# Shaping a minibinder for a spermidine/spermine acetyltransferase

The surface our binder covered ran from a helix across neighbouring loops and strands, mixing aromatic side chains with charged ones. It belonged to spermidine/spermine N1-acetyltransferase family member 2b from Percomorphaceae.

Here is the target sequence: VMNFAIRLATKADFKDIWRLLRVSLMDSQTILQHHGFKQNPCFECFVAVVPDEHKSKEGFTTVGCALYFDMYDTWKGQSVYLDHFYVMPEFRGFGIGKALLSNVAKEGAWLQLNVVDWNTPSLDFFAARGAQDITVKEGWHVIHFDGQNLDRLANETRQN

And here is the starting binder, 63 residues long: MELAKKLLERAKSKNPEERKKFVEEAVEEFDRFLDDVDDDDDDDNEILFVIVVLKYMIQNYLQ

Predicted starting complex, target first:
Amino acid sequence: VMNFAIRLATKADFKDIWRLLRVSLMDSQTILQHHGFKQNPCFECFVAVVPDEHKSKEGFTTVGCALYFDMYDTWKGQSVYLDHFYVMPEFRGFGIGKALLSNVAKEGAWLQLNVVDWNTPSLDFFAARGAQDITVKEGWHVIHFDGQNLDRLANETRQN
Amino acid sequence: MELAKKLLERAKSKNPEERKKFVEEAVEEFDRFLDDVDDDDDDDNEILFVIVVLKYMIQNYLQ
């Protein structure tokens, strides 16, 4: 049985959090999130730590993280947005991801995140833990105007 | 907080080559910054915010 602990990050963890974030961008199973945040966001991070006898092949004992920030919801009070969620591949299957998510869930009245549609492993992971896909359930669409489309929209009345 | 917002604004350059170079330099500078973080009166929240912004820049401007 793999022993691990979940705790809030301190400054001593920032290099490991940065490493985990960097390596996660190379992993196709990483949660891809479109982030937005309120003015002056308050970020927090949980880290997953293993004993030295279970350290990674590279010698790391900090093997997973969940980075989130607070959002305010006047209806439901404090809510949280999960910005990044990663467990190193050799440490998957031991309940670390579930434990990270459980700790984040205790921080607010509700929890939200975005997952791109091709990331089936992440969608399955969250669905197995009771997540509702509000695009499917409620039919919401995310609509953007950007780049040339936004410029064209802004200048529409100036076309002769 | 202010630092993270400044990174985003400067990266909104319309020139892709300038954005890529800026992001590469910012990542390198941040790697060096993290070597010294315990020596300073740095704000933990600001550091995490910069990490999030650099993640965004790597995902959208380098890949």

Every structure and binding effect here was inferred by computation, not observed. In each round, a script made changes to the current lead, the best binder so far.

## The helical face and neighbouring strands

Bearing Leu34 to Gln and Gln59 to Ser, the binder was predicted to bind far less strongly, and could not be placed reliably. Leu34 had rested against the target's Phe14, Lys15 and Trp18, and Gln59 against its Leu25. A polar amide may have suited that aromatic patch poorly.

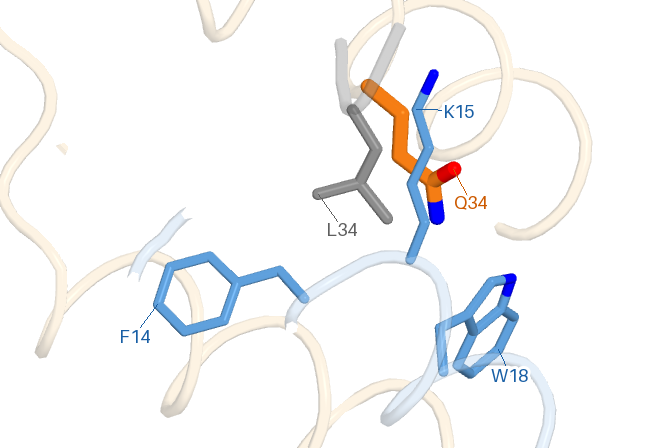
Leu34 to Gln beside the target's Phe14, Lys15 and Trp18, with the old side chain gray, the new one orange and target residues blue. The close-ups each come from a single predicted structure, whose polar contacts are dashed; the description keeps to bonds found in a majority of the models.

For Met1 to Ser, Leu34 to Val, Asp44 to Val and Val52 to Asn, the model gave severely impaired binding. Val52 had touched the target's Phe43, Leu67 and Asp83, but without a dependable structure, no single change could be blamed.

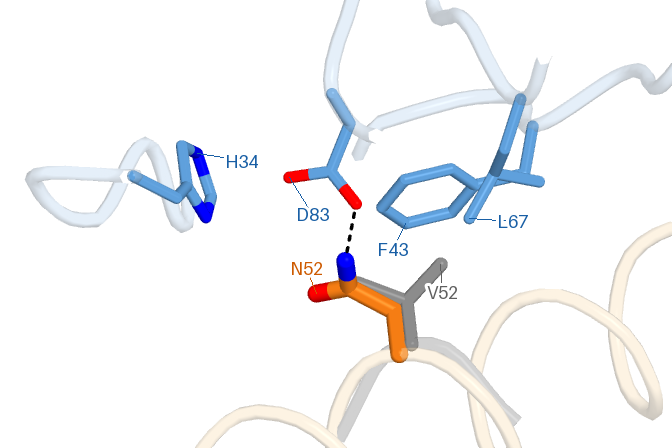
Val52 to Asn near the target's Phe43, Leu67 and Asp83.

With Val52 to Ala and Gln63 to Asn, predicted affinity declined. Alanine kept the target's Phe43 and gained its Phe37, but no longer reached Leu67 or Asp83. Since the binder's Gln63 had been peripheral, the smaller side chain at 52 was the likelier cause.

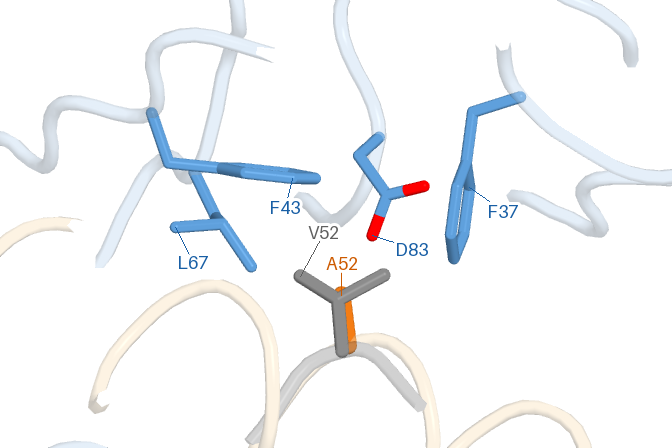
Val52 to Ala with the target's Phe37, Phe43, Leu67 and Asp83.

The variant combining Val37 to Ile, Ile51 to Val, Val52 to Glu and Gln63 to Glu was expected to associate far less readily. Its position was uncertain, though an acid at 52, near the target's Phe43 and Asp83, could have been costly.

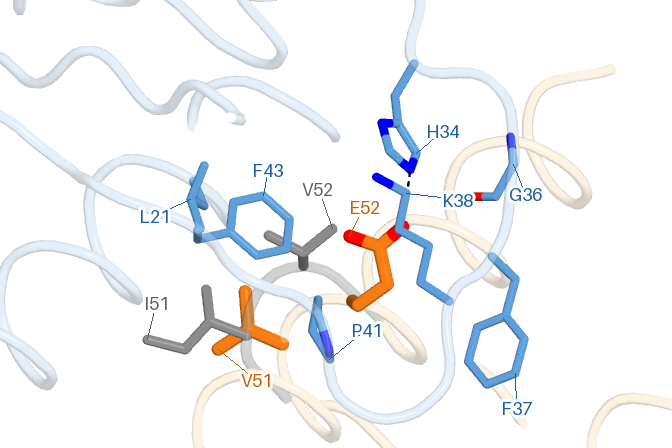
Val52 to Glu and Ile51 to Val near the target's Leu21, Phe37 and Phe43.

Following Asp31 to Ala and Leu34 to Phe, modelled binding was much worse, with no trustworthy arrangement. Alanine could replace neither Asp31's hydrogen bond to the target's Trp18 nor its salt bridge to Arg22, and phenylalanine may have crowded the patch.

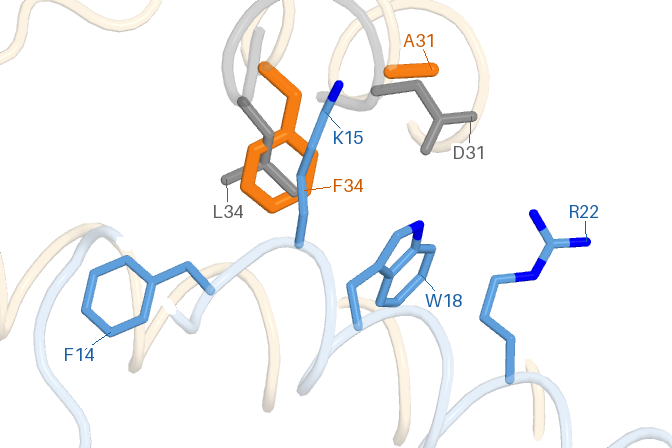
Leu34 to Phe and Asp31 to Ala beside the target's Phe14, Trp18 and Arg22.

## Toward the target's Leu21 and Leu25

The Asp44 to Leu and Lys55 to Arg variant lost a great deal of predicted affinity. Leucine gave up a salt bridge to the target's Lys11. Arginine kept lysine's salt bridge to the target's Asp83, but lost the hydrogen bond to that residue's backbone and the contact with His84.

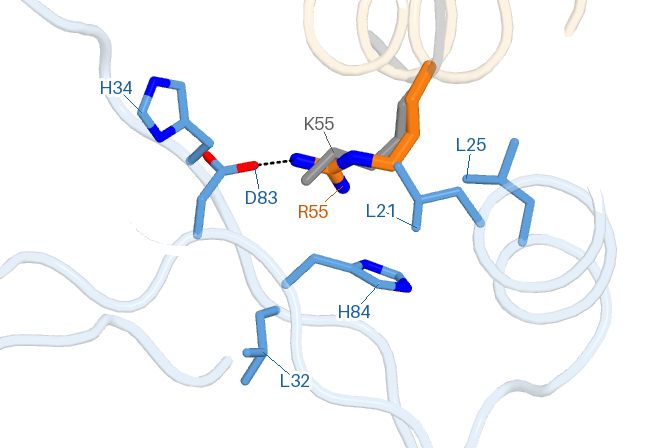
Lys55 to Arg among the target's Leu21, Leu25, Asp83 and His84.

Carrying Asp38 to Glu and Lys55 to Ile, the binder was predicted to bind more strongly, and became the current lead. Isoleucine abandoned the target's Asp83 and nestled against its Trp18, Leu21, Arg22 and Leu25, while Glu38 made no lasting contact. I would infer that covering this largely nonpolar surface outweighed the salt bridge, whose benefit is partly offset by stripping water from the charges.

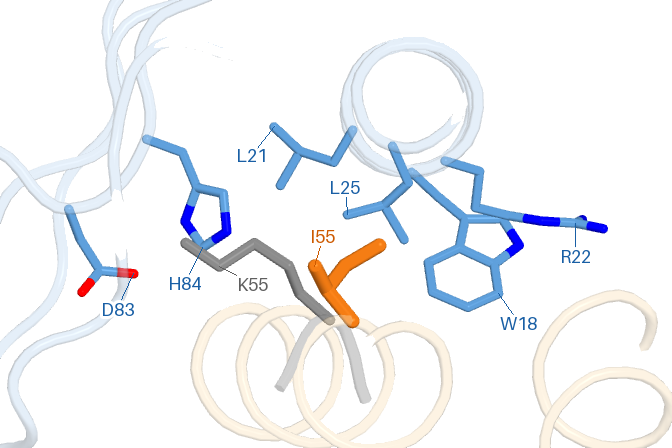
Lys55 to Ile with the target's Trp18, Leu21, Arg22, Leu25 and Asp83.

## The aromatic centre

For Lys5 to Arg, Leu48 to Asn, Tyr56 to Met and Ile58 to Val, computed binding was badly impaired, and no clear complex emerged. Leu48 had spanned the target's Phe14 and Phe43, an unpromising setting for an amide that needs hydrogen-bond partners.

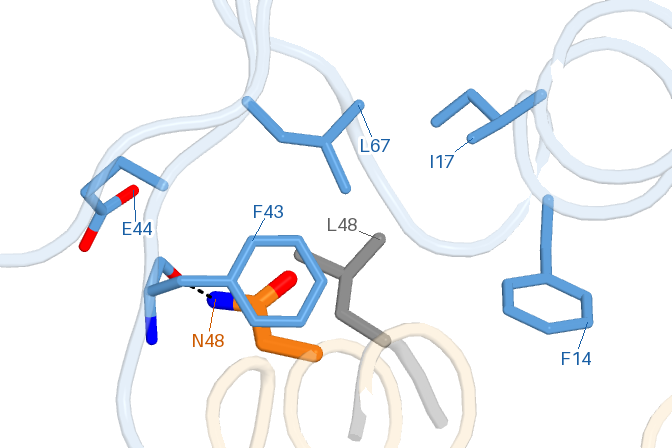
Leu48 to Asn near the target's Phe14, Phe43 and Glu44.

With Val27 to Thr and Phe49 to Gln, predicted affinity fell steeply. Threonine still touched the target's Trp18. Glutamine gained a hydrogen bond to the backbone of the target's Pro41 but lost contact with its Phe37, suggesting that the bond was a poor substitute for aromatic packing.

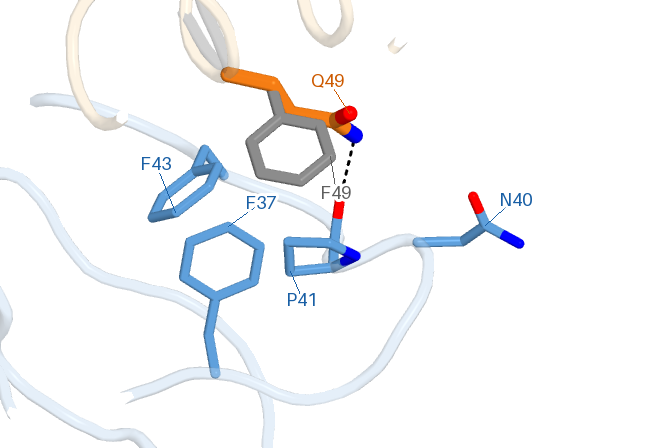
Phe49 to Gln beside the target's Phe37, Pro41 and Phe43.

The Val37 to Glu and Val52 to Met variant was expected to associate less readily. Position 37 still only grazed the target's Lys11. Methionine kept the target's Phe43 and Leu67 but lost its Phe37, and the binder's Leu34 slipped off the target's Phe14. Extra length brought no apparent advantage.

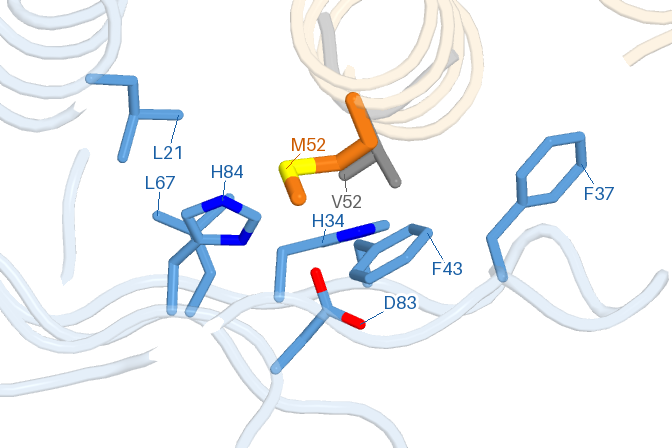
Val52 to Met with the target's Phe37, Phe43 and Leu67.

After Val27 to Ile, Asp44 to Glu, Leu48 to Tyr and Ile55 to Pro, modelled binding was far worse, and the placement unreliable. Proline could have disrupted the binder's third helix, and tyrosine may have been too bulky at 48.

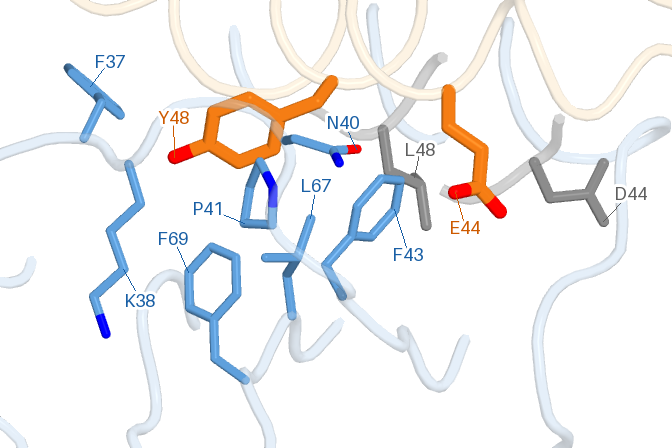
Leu48 to Tyr and Asp44 to Glu near the target's Phe37, Pro41, Phe43 and Leu67.

The Ile51 to Gln and Ile58 to Arg variant shed much of its predicted affinity and had no convincing fit. These isoleucines had covered the target's Trp18 and Leu25, respectively, so polar replacements probably weakened the helix's hydrophobic face.

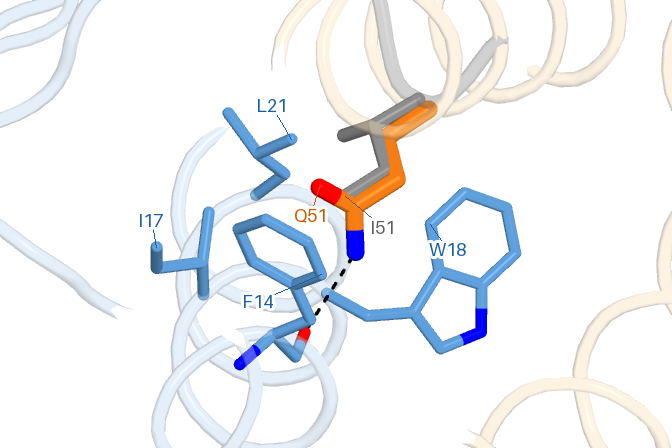
Ile51 to Gln near the target's Phe14, Trp18 and Leu21.

## The charged rim and adjoining pocket

Bearing Asp35 to Tyr and Leu54 to Ile, the binder was predicted to bind less strongly. Isoleucine still met the target's Trp18, but tyrosine lost the salt bridge to its Lys15. Elsewhere, the binder's Asn45 lost its hydrogen bonds to the target backbone.

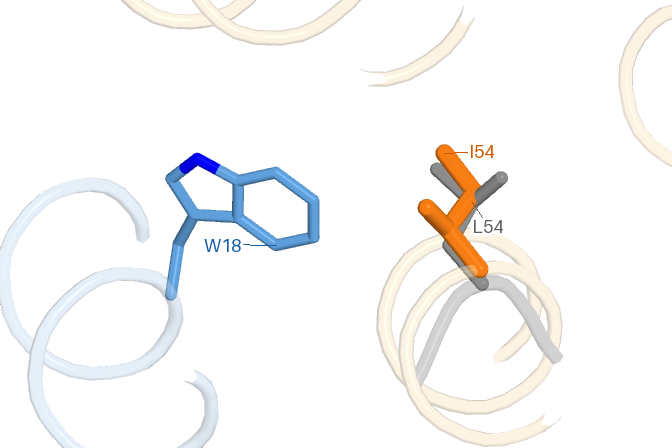
Leu54 to Ile beside the target's Trp18.

For Asp35 to Ser, Val37 to Thr, Asp40 to Gly and Leu48 to Phe, the model indicated impaired binding. Phenylalanine reached further, adding the target's Ile17, Cys45 and Leu67 while leaving Glu44, and serine dropped the salt bridge to its Lys15. Broader contact did not ensure a better design.

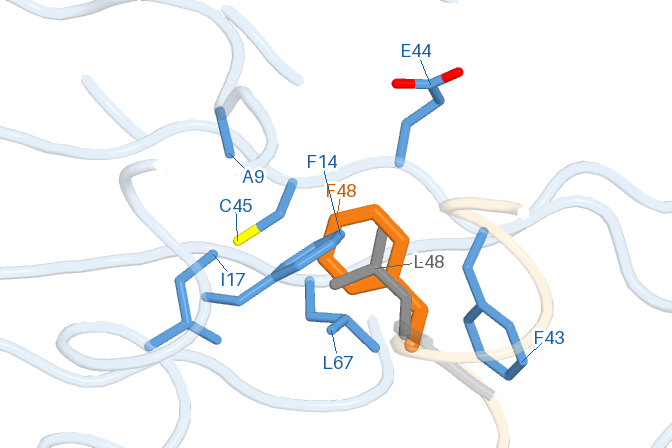
Leu48 to Phe among the target's Phe14, Ile17, Phe43, Cys45 and Leu67.

With Leu34 to Ile, Asp35 to Tyr, Asp44 to Val and Val52 to Ser, predicted affinity stayed about level, and the current lead remained. The salt bridges to the target's Lys11 and Lys15 disappeared, so neither seemed indispensable. Perhaps compensating, serine hydrogen-bonded to the target's Asp83, and the binder's Leu48 gained the target's Cys45 and Leu67.

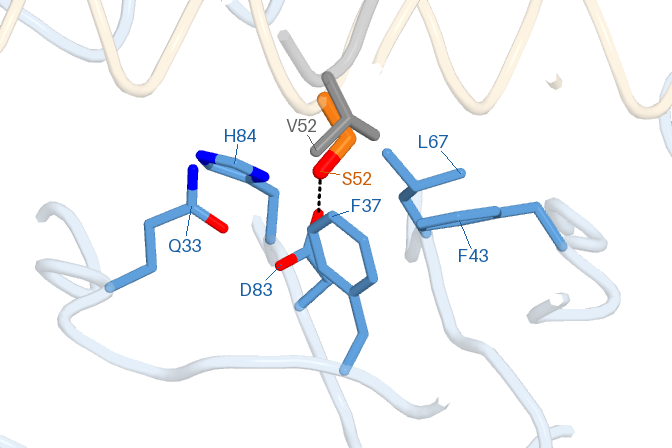
Val52 to Ser with the target's Phe43, Leu67 and Asp83.

## Along the binder's second and third helices

The Ile55 to Glu and Gln59 to Phe variant was expected to associate less readily. Phenylalanine added the target's Ile31, but glutamate lost its Trp18 and Arg22, keeping Leu21 and Leu25. That fitted a preference for a hydrophobic side chain at 55.

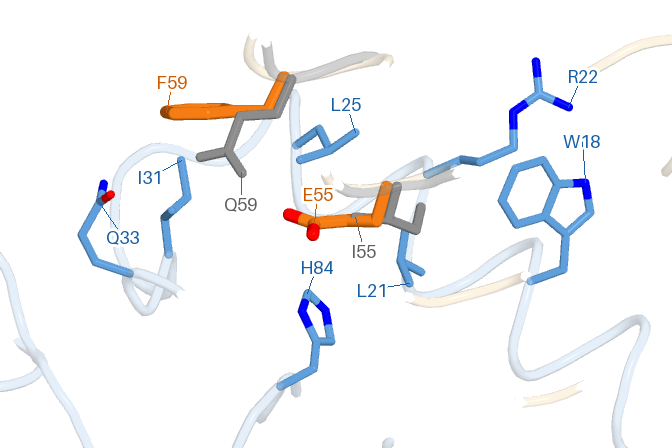
Ile55 to Glu and Gln59 to Phe near the target's Trp18, Leu25 and Ile31.

Following Asn45 to Asp and Leu48 to Val, computed binding was much worse. Asn45 had hydrogen-bonded to the backbone of the target's Pro41 and Phe43; aspartate, whose charged side chain cannot donate such bonds, lost steady contact. The shorter valine also lost the target's Glu44.

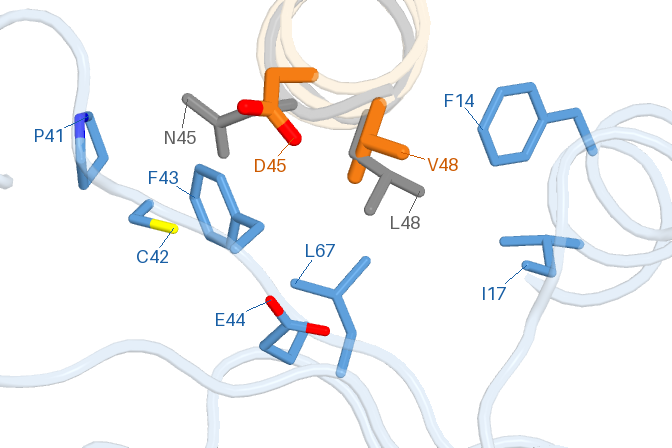
Leu48 to Val and Asn45 to Asp beside the target's Phe14, Pro41 and Phe43.

The variant with Val27 to Ile, Phe30 to Lys, Asp41 to Glu and Leu54 to Phe lost heavily in predicted affinity, and its docking was uncertain. Val27, Phe30 and Leu54 had all lined the target's Trp18, so adding charge and bulk there may have spoiled the fit.

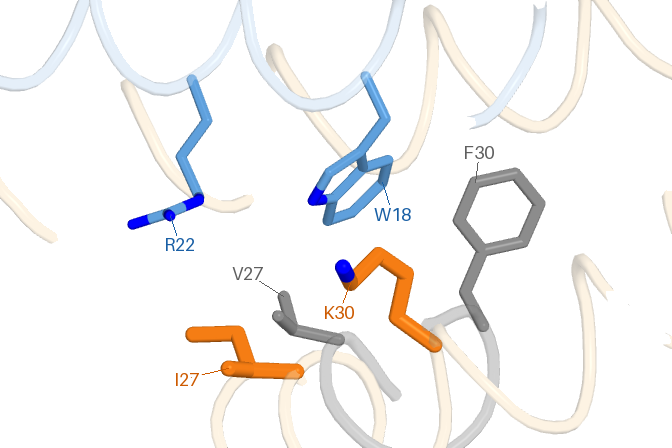
Phe30 to Lys and Val27 to Ile near the target's Trp18 and Arg22.

Carrying Glu2 to Ser, Lys12 to Glu, Asp31 to Glu and Asn45 to Ser, the binder was predicted to bind more strongly, and became the current lead. Positions 2 and 12 stayed clear of the target. The longer Glu31 kept the hydrogen bond to the target's Trp18, leaned against that residue, and restored a salt bridge to Arg22 that the previous lead lacked. Serine preserved the backbone hydrogen bonds. Either could have helped, but neither was tested alone.

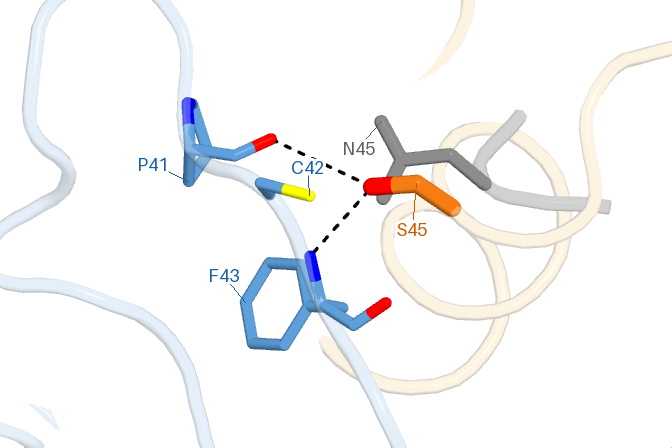
Asn45 to Ser beside the target's Pro41, Cys42 and Phe43.

## What the target asked of a binder

That design was the best overall, with a confidently modelled interface and far better predicted binding than the start. It carried Asp38 to Glu and Lys55 to Ile, plus Glu2 to Ser, Lys12 to Glu, Asp31 to Glu and Asn45 to Ser.

Here is its sequence: MSLAKKLLERAESKNPEERKKFVEEAVEEFERFLDDVEDDDDDDSEILFVIVVLIYMIQNYLQ

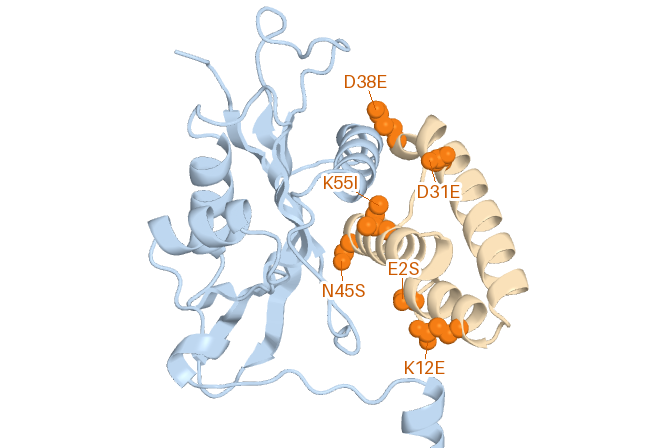
The final complex, with the target pale blue, the binder pale orange and side chains that differ from the start as orange spheres.

Since changes always came in groups, these lessons are inferences. The predictions favored surrounding the target's Trp18 with the binder's hydrophobic Val27, Phe30, Leu34, Ile51, Leu54, Ile55 and Ile58, the latter pair also covering the target's Leu25. They favored leucine at 48 against the target's Phe14 and Phe43, and an aromatic ring at 49 against its Phe37. Valine suited 52, although serine was tolerated alongside other changes.

Among polar contacts, the predictions favored an acid at 31 facing the target's Trp18 and Arg22, and a neutral hydrogen-bond donor at 45. The acids at 35 and 44 looked more negotiable. The choices they suggested avoiding were charge or proline at 55, an acid at 45, resizing Leu48, and polar replacements at 30, 48, 49 or 51.